# Fitting an antibody to a terminase small subunit

The starting design is an antibody Fv resting against a largely helical patch of the terminase small subunit from Pseudomonadota.

Target sequence: MRPRNEEASMLSRELDILMGERQRLLEVVGAAAALIASLDSRALPPTAVKSADLVATSINALSDETLRDALAAVRAEIEDGEPDDGEREGERVVSH

Starting design: VH: QVQLVQSGAEVKKPGESVKVSCKASGYTFIIFKMHWVRQAPGQGLEWMGWIAALIDKTQYNEKFKGRVTITADKSTSTAYMELSSLRSEDTAVYYCARVFLRHAYWGQGTTVTVSS VL: DIQMTQSPSSLSASVGDRVTITCKASQNVDGHLAWYQQKPGKAPKLLISSATTLSSGVPSRFSGSGSGTDFTLTISSLQPEDFATYFCQQDYSYPFTFGQGTKVEIK

Structure prediction before any mutation:
Amino acid sequence: MRPRNEEASMLSRELDILMGERQRLLEVVGAAAALIASLDSRALPPTAVKSADLVATSINALSDETLRDALAAVRAEIEDGEPDDGEREGERVVSH
Amino acid sequence: QVQLVQSGAEVKKPGESVKVSCKASGYTFIIFKMHWVRQAPGQGLEWMGWIAALIDKTQYNEKFKGRVTITADKSTSTAYMELSSLRSEDTAVYYCARVFLRHAYWGQGTTVTVSS
Amino acid sequence: DIQMTQSPSSLSASVGDRVTITCKASQNVDGHLAWYQQKPGKAPKLLISSATTLSSGVPSRFSGSGSGTDFTLTISSLQPEDFATYFCQQDYSYPFTFGQGTKVEIK
């Protein structure tokens, strides 16, 4: 029978890997959501229509919680559509 | 399944305002534009504008700019269209529509009657 | 504004007939043209997007063609459920505009 500390350590490492992968997928989903929301169909080449449709349908299949997490993962970089009173020059992604 | 449920019929007098609601369900409200289109009795269709709630962007038909305001409440997945300074020629059925590529879903329509 | 002119404004046809409706834009709209079907008291239903792309669930007897300024909706064999009014719409340039409609009636 394996020691409990070794088993817990292996599980913790596996969870860290999975959480990292989940975070990267959420960033892709959040970016895709913003892309769909801003999409100008006039600029979309015919060969991209099915793929864009699939992205939209896949996002529709997400739970509200997953979508919220995805949007949070890409927050200000993508939803930056509101100017402040002073202009948006110098606005940038801030590392915190 | 996608549903767009609009608020009930309105009777207004010239000079008043009307605000029509459109509650969306069955899809991700904020990532798709919501359009507003009206149809006067026995007439064709007239595009009024759209809102993209995720990016807080609107586009208006210049004909209505200054009288139309399109808004959205993300927490309730509800779009609103407000038309001010109503005239008798604003009598129409008002539709919300979610149009994206080869898919379109329309609300049931809201009849607005403007009479003296 | 881009004006969309449909012809004919109405037509009478029998079940099984081939029906052709045309739509002409006052300016180039490339392929950014949609066709809608509307029955009395109902909201419009999307049939064709991007001039030629069938909307999901629309029967293959419907087809669209054309580009630039001249567009055609064809119903290869008219069915009883196809008696309705048809509108074209451009989504190339703001404001988006609709044709005045073509009413297809039973003969």

Every structure and binding verdict here comes from computation rather than experiment. Binder residues are marked HC (heavy chain) or LC (light chain) and numbered sequentially along each chain; unmarked residues are the target's.

HC I31, HC F32 and HC F100 cover a hydrophobic patch around I36, while HC L54 and HC I55 lean on A37. HC R102 forms a salt bridge with D53, and the light chain meets R42.

## The hydrophobic patch around I36 and A56

Problem: Identify the predicted impact of HC F32->E, HC F100->Y and LC S93->W on binding strength.

Solution: Predicted strength decreases. Both phenylalanines originally touch I36 and A56, and LC S93 grazes R42. The mutant cannot be placed reliably. Added polarity may suit the patch poorly, but no single swap can be blamed.

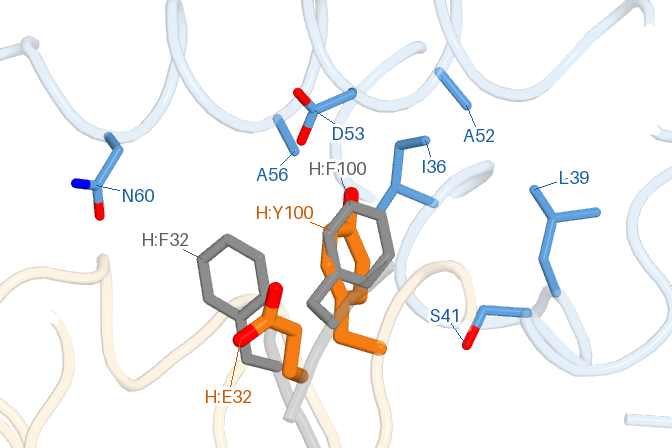
HC F100->Y and HC F32->E appear with old side chains gray, new ones orange, and target residues including I36 and A56 blue. These views use one predicted model apiece and draw its polar contacts as dashes; the text follows the consensus of the predictions, so the two can differ.

Problem: Explain briefly how HC F100->V changes modelled binding.

Solution: It erodes modelled binding severely. The original CDR-H3 ring lies against I36, L39 and A56; with valine, no dependable arrangement emerges. Valine is hydrophobic too, so size and shape probably matter.

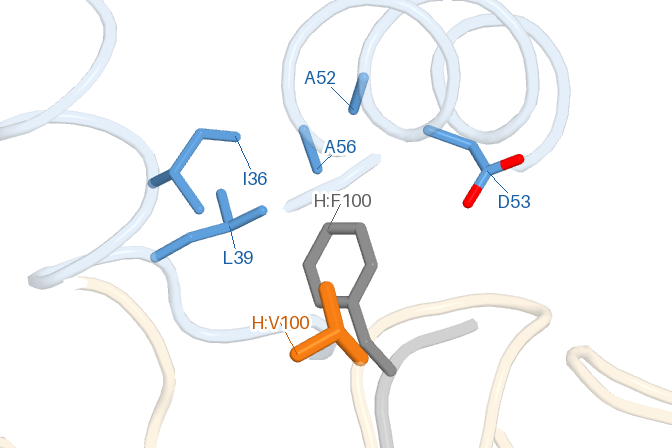
HC F100->V is shown with I36, L39 and A56.

Problem: Weaker or stronger in prediction: the binder with HC F32->T, HC R102->N and LC H32->A?

Solution: Much weaker, as predicted. The swaps remove the ring on I36 and A56, the charge paired with D53, and the side chain against R42. The mutant's placement is uncertain, and these losses cannot be separated.

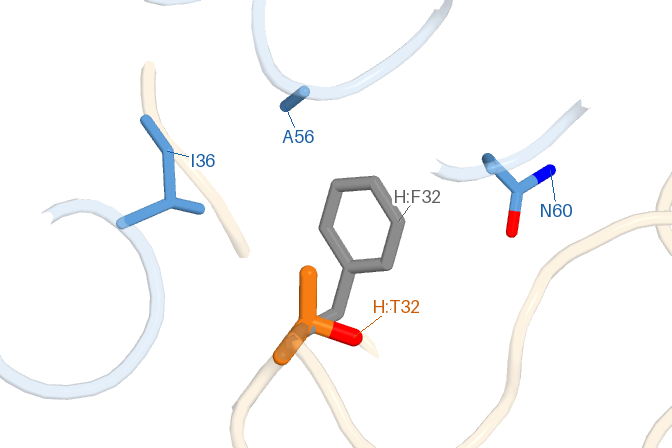
HC F32->T is shown with I36, A56 and N60.

Problem: What impact do HC F32->Y and HC D56->G have on computed binding strength?

Solution: Computed strength increases, and this mutant becomes the working design. The CDR-H1 tyrosine leaves I36, keeps A56, and both touches and hydrogen-bonds to N60. In CDR-H2, glycine brushes E79 where aspartate had no lasting contact. A ring with a polar tip plausibly suits the patch's edge, though either swap could contribute.

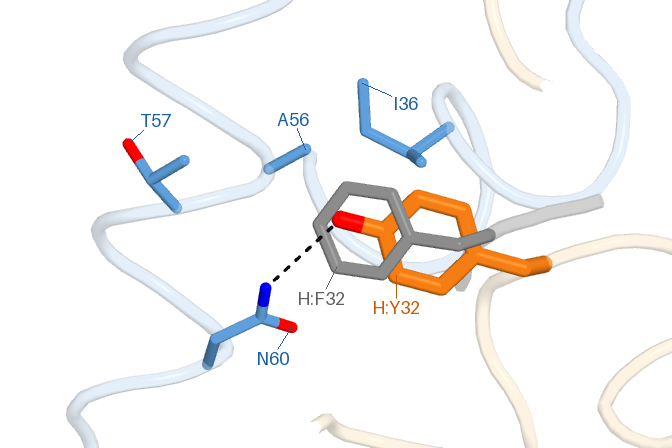
HC F32->Y is shown with I36, A56 and N60.

Problem: Explain how HC I31->T, HC Y32->D and HC I55->M change predicted binding.

Solution: They erode predicted binding sharply. In the working design, HC I31 covers A33, I36 and I59, HC Y32 meets A56 and N60, and HC I55 touches A37 and S38. The mutant has no trustworthy fit, perhaps because small polar side chains cannot cover this nonpolar surface.

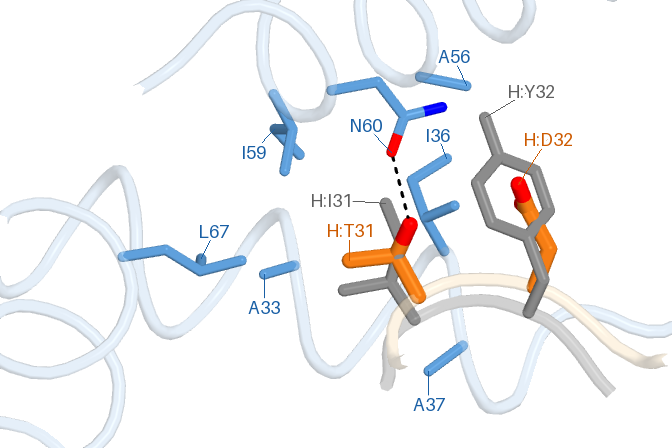
HC I31->T and HC Y32->D are shown with I36, I59 and N60.

## Around D40, S41 and R42

Problem: Weaker or stronger in the model: the binder with LC D91->E?

Solution: Stronger in the model, so the working design takes this swap. Aspartate in CDR-L3 only skims S41 and R42. Glutamate, one carbon longer, lies against R42 and forms a salt bridge, suggesting that reach helps. The binder also shifts: HC F100 and HC L101 engage S41, while the bridge from HC R102 to D53 is among the contacts lost.

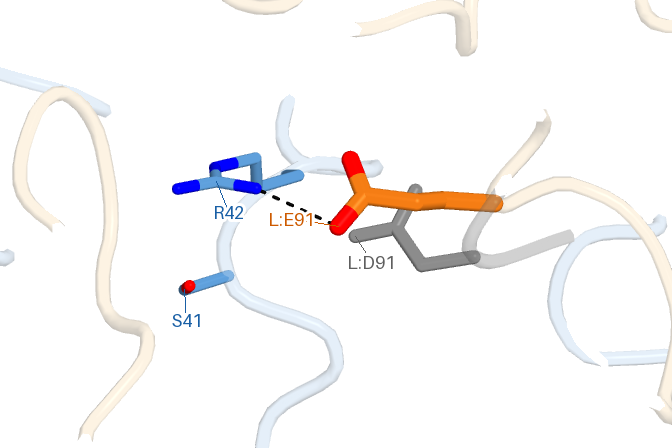
LC D91->E is shown with S41 and R42.

Problem: Identify the expected impact of HC I31->M, HC W50->R and HC Q59->W.

Solution: Expected binding strength decreases. Methionine keeps isoleucine's packing but loses its backbone hydrogen bond with A37, and HC I55 slips off A37. HC W59 drops glutamine's faint contacts. HC R50 gains a salt bridge with D40 and HC K33 gains hydrogen bonds, so new polar contacts do not guarantee improvement.

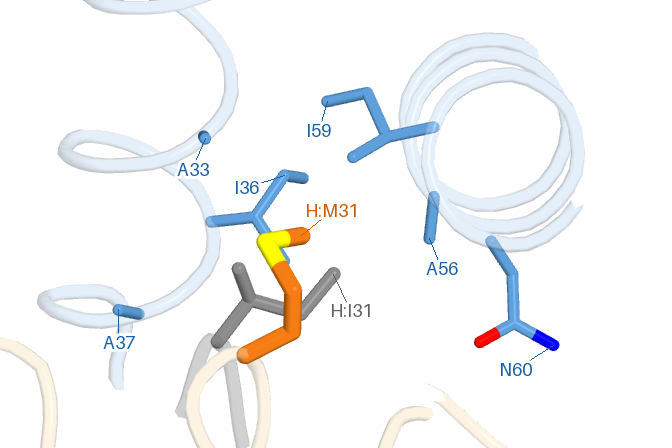
HC I31->M is shown with A33, I36, A37 and I59.

Problem: How do HC V99->E and HC F100->V change computed binding?

Solution: They erode computed binding greatly. HC V99 only grazes S41 and R42, whereas HC F100 rests on I36, S41 and A56. The mutant finds no convincing position. Losing the ring may be enough, since that swap was damaging alone.

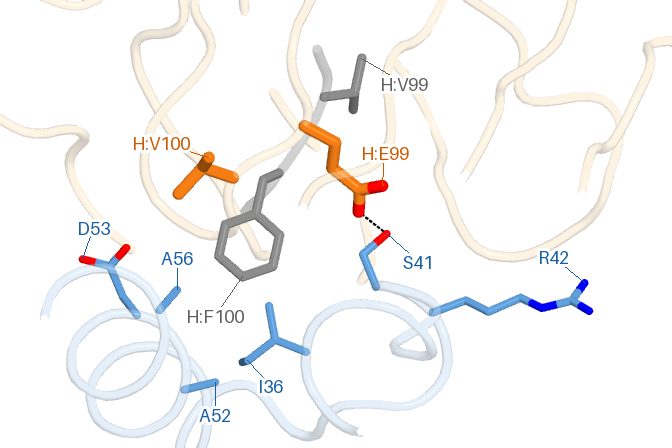
HC F100->V and HC V99->E are shown with I36, R42 and A56.

Problem: Is the binder with HC L101->M predicted to be weaker or stronger?

Solution: It is predicted to be weaker. Leucine nestles against S41, V49, A52 and D53, with backbone hydrogen bonds to S41 and R42. Methionine reaches L39 and L44, but the binder shifts and those bonds vanish. Their loss may outweigh the restored bridge from HC R102 to D53.

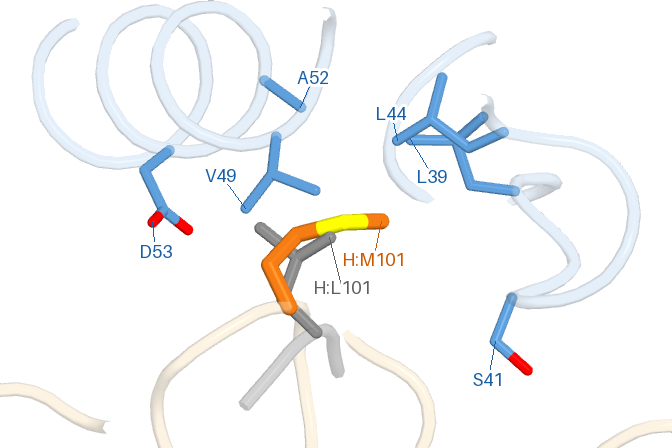
HC L101->M is shown with L39, S41, L44 and V49.

Problem: Identify the impact of HC F100->R and LC S49->G on modelled binding strength.

Solution: Modelled strength decreases steeply, with no reliable placement. Arginine puts a charge where the ring met I36 and A56, probably a costly burial. Glycine also removes a framework side chain touching R42, so the blame may be shared.

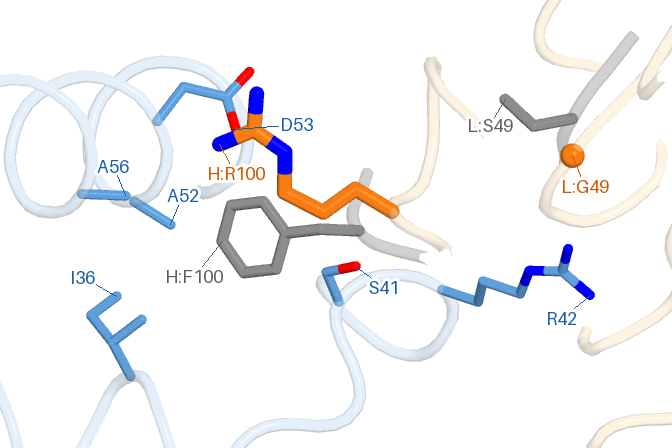
HC F100->R and LC S49->G are shown with I36, R42 and A56.

Problem: Explain briefly how LC E91->Y changes predicted binding.

Solution: It leaves predicted binding about as is, and glutamate stays. Tyrosine gives up the salt bridge but lies against R42 and H96. The binder shifts, losing backbone hydrogen bonds from CDR-H3 to R42. Reaching R42 may therefore matter more here than carrying a negative charge.

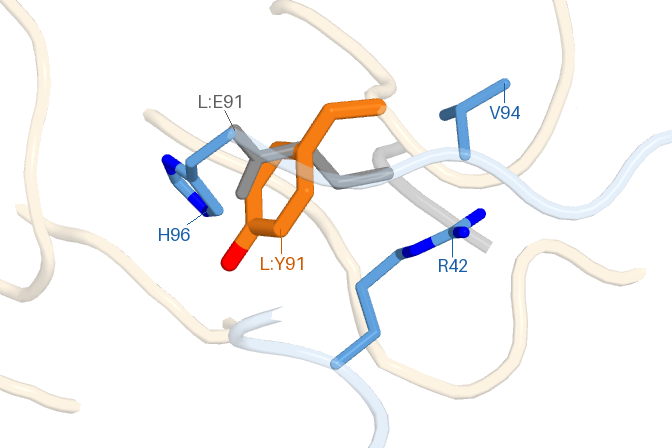
LC E91->Y is shown with R42, V94 and H96.

Problem: Weaker or stronger by computation: the binder with HC H103->T, LC H32->R and LC S49->V?

Solution: Stronger by computation, and all three swaps join the working design. In CDR-L1, LC R32 trades histidine's hydrogen bond to the R42 backbone for a salt bridge with D40, still touching A43. HC T103 and LC V49 preserve their predecessors' contacts with R42, and a shift brings HC I31 onto A56. The new charge pair is a plausible cause, though no mutant isolates it.

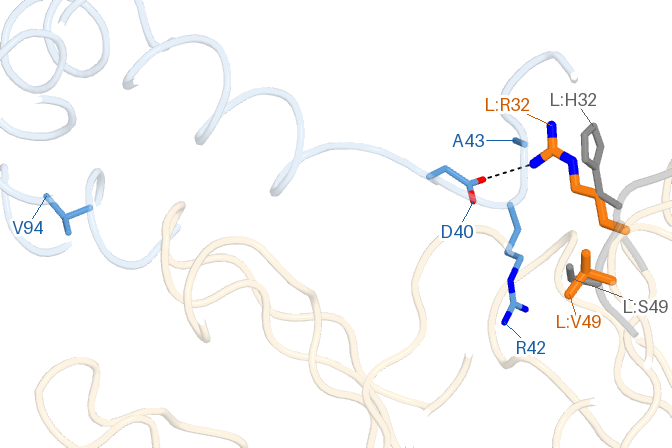
LC H32->R and LC S49->V are shown with D40, R42 and A43.

## The rim near A37 and S41

Problem: What impact does HC I55->L have on expected binding strength?

Solution: Expected strength is essentially unaffected, so isoleucine stays. Both isomers rest on A37 and S38, suggesting that this CDR-H2 position tolerates either branching pattern.

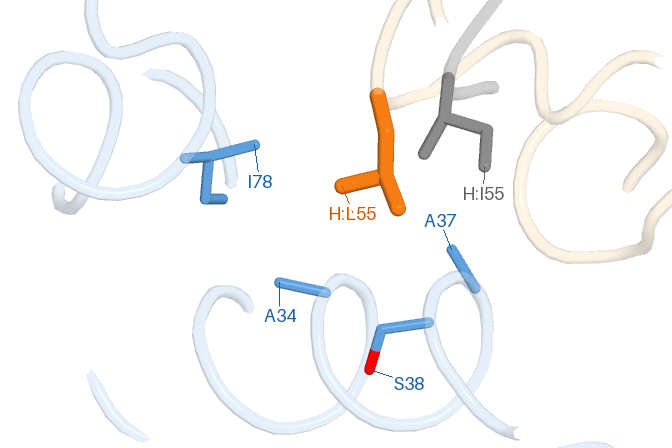
HC I55->L is shown with A37 and S38.

Problem: Explain how HC V99->L changes modelled binding.

Solution: It leaves modelled binding much as it was, and valine stays. Although the binder shifts, either residue only brushes S41 and R42, so the extra carbon apparently adds little.

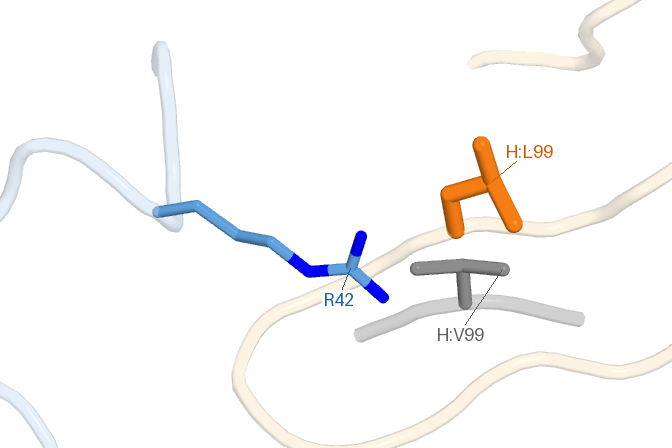
HC V99->L is shown with R42.

Problem: Weaker or stronger in prediction: the binder with HC A52->V?

Solution: Neither; predicted binding is about level, and alanine stays. Valine firms up a faint contact with A37, and HC T28 gains I59. However, HC I31 leaves A56 and HC I55 leaves S38, so gains and losses may cancel.

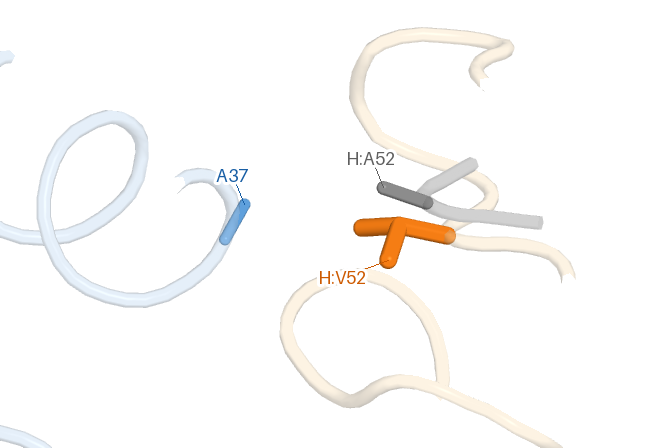
HC A52->V is shown with A37.

## The whole interface

The best design carries HC F32->Y, HC D56->G, HC H103->T, LC H32->R, LC S49->V and LC D91->E. It is predicted to bind far better than the start, with a confidently modelled interface.

Final design: VH: QVQLVQSGAEVKKPGESVKVSCKASGYTFIIYKMHWVRQAPGQGLEWMGWIAALIGKTQYNEKFKGRVTITADKSTSTAYMELSSLRSEDTAVYYCARVFLRTAYWGQGTTVTVSS VL: DIQMTQSPSSLSASVGDRVTITCKASQNVDGRLAWYQQKPGKAPKLLIVSATTLSSGVPSRFSGSGSGTDFTLTISSLQPEDFATYFCQQEYSYPFTFGQGTKVEIK

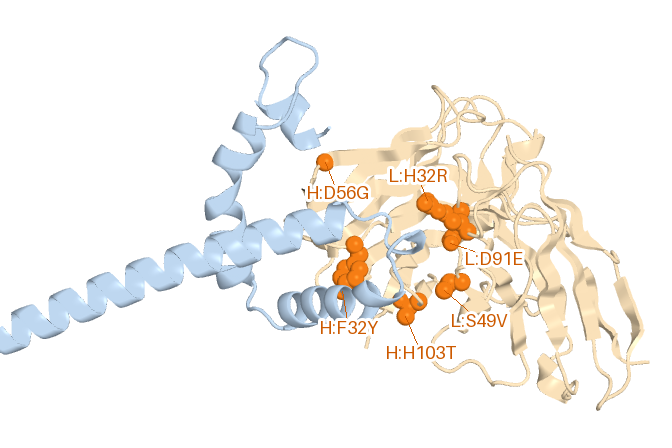
The final complex shows the target in pale blue and the binder in pale orange, with changed side chains as orange spheres.

The predictions favor hydrophobic cover over I36 and A56, supplied by HC I31 and the ring of HC F100, with the aromatic HC Y32 offering a hydrogen bond to N60. They favor leucine at HC 101, where the backbone bonds to S41 and R42. On the light chain, they favor a side chain at LC 91 long enough to reach R42, and probably a positive charge at LC 32 facing D40.

Modest hydrophobic swaps at HC 52, HC 55 and HC 99 make little predicted difference. The predictions argue against shrinking HC F100 or putting methionine at HC 101. Less certainly, because those swaps come in groups, they also discourage charge at HC 100 and small polar or acidic side chains in place of HC I31 and HC Y32.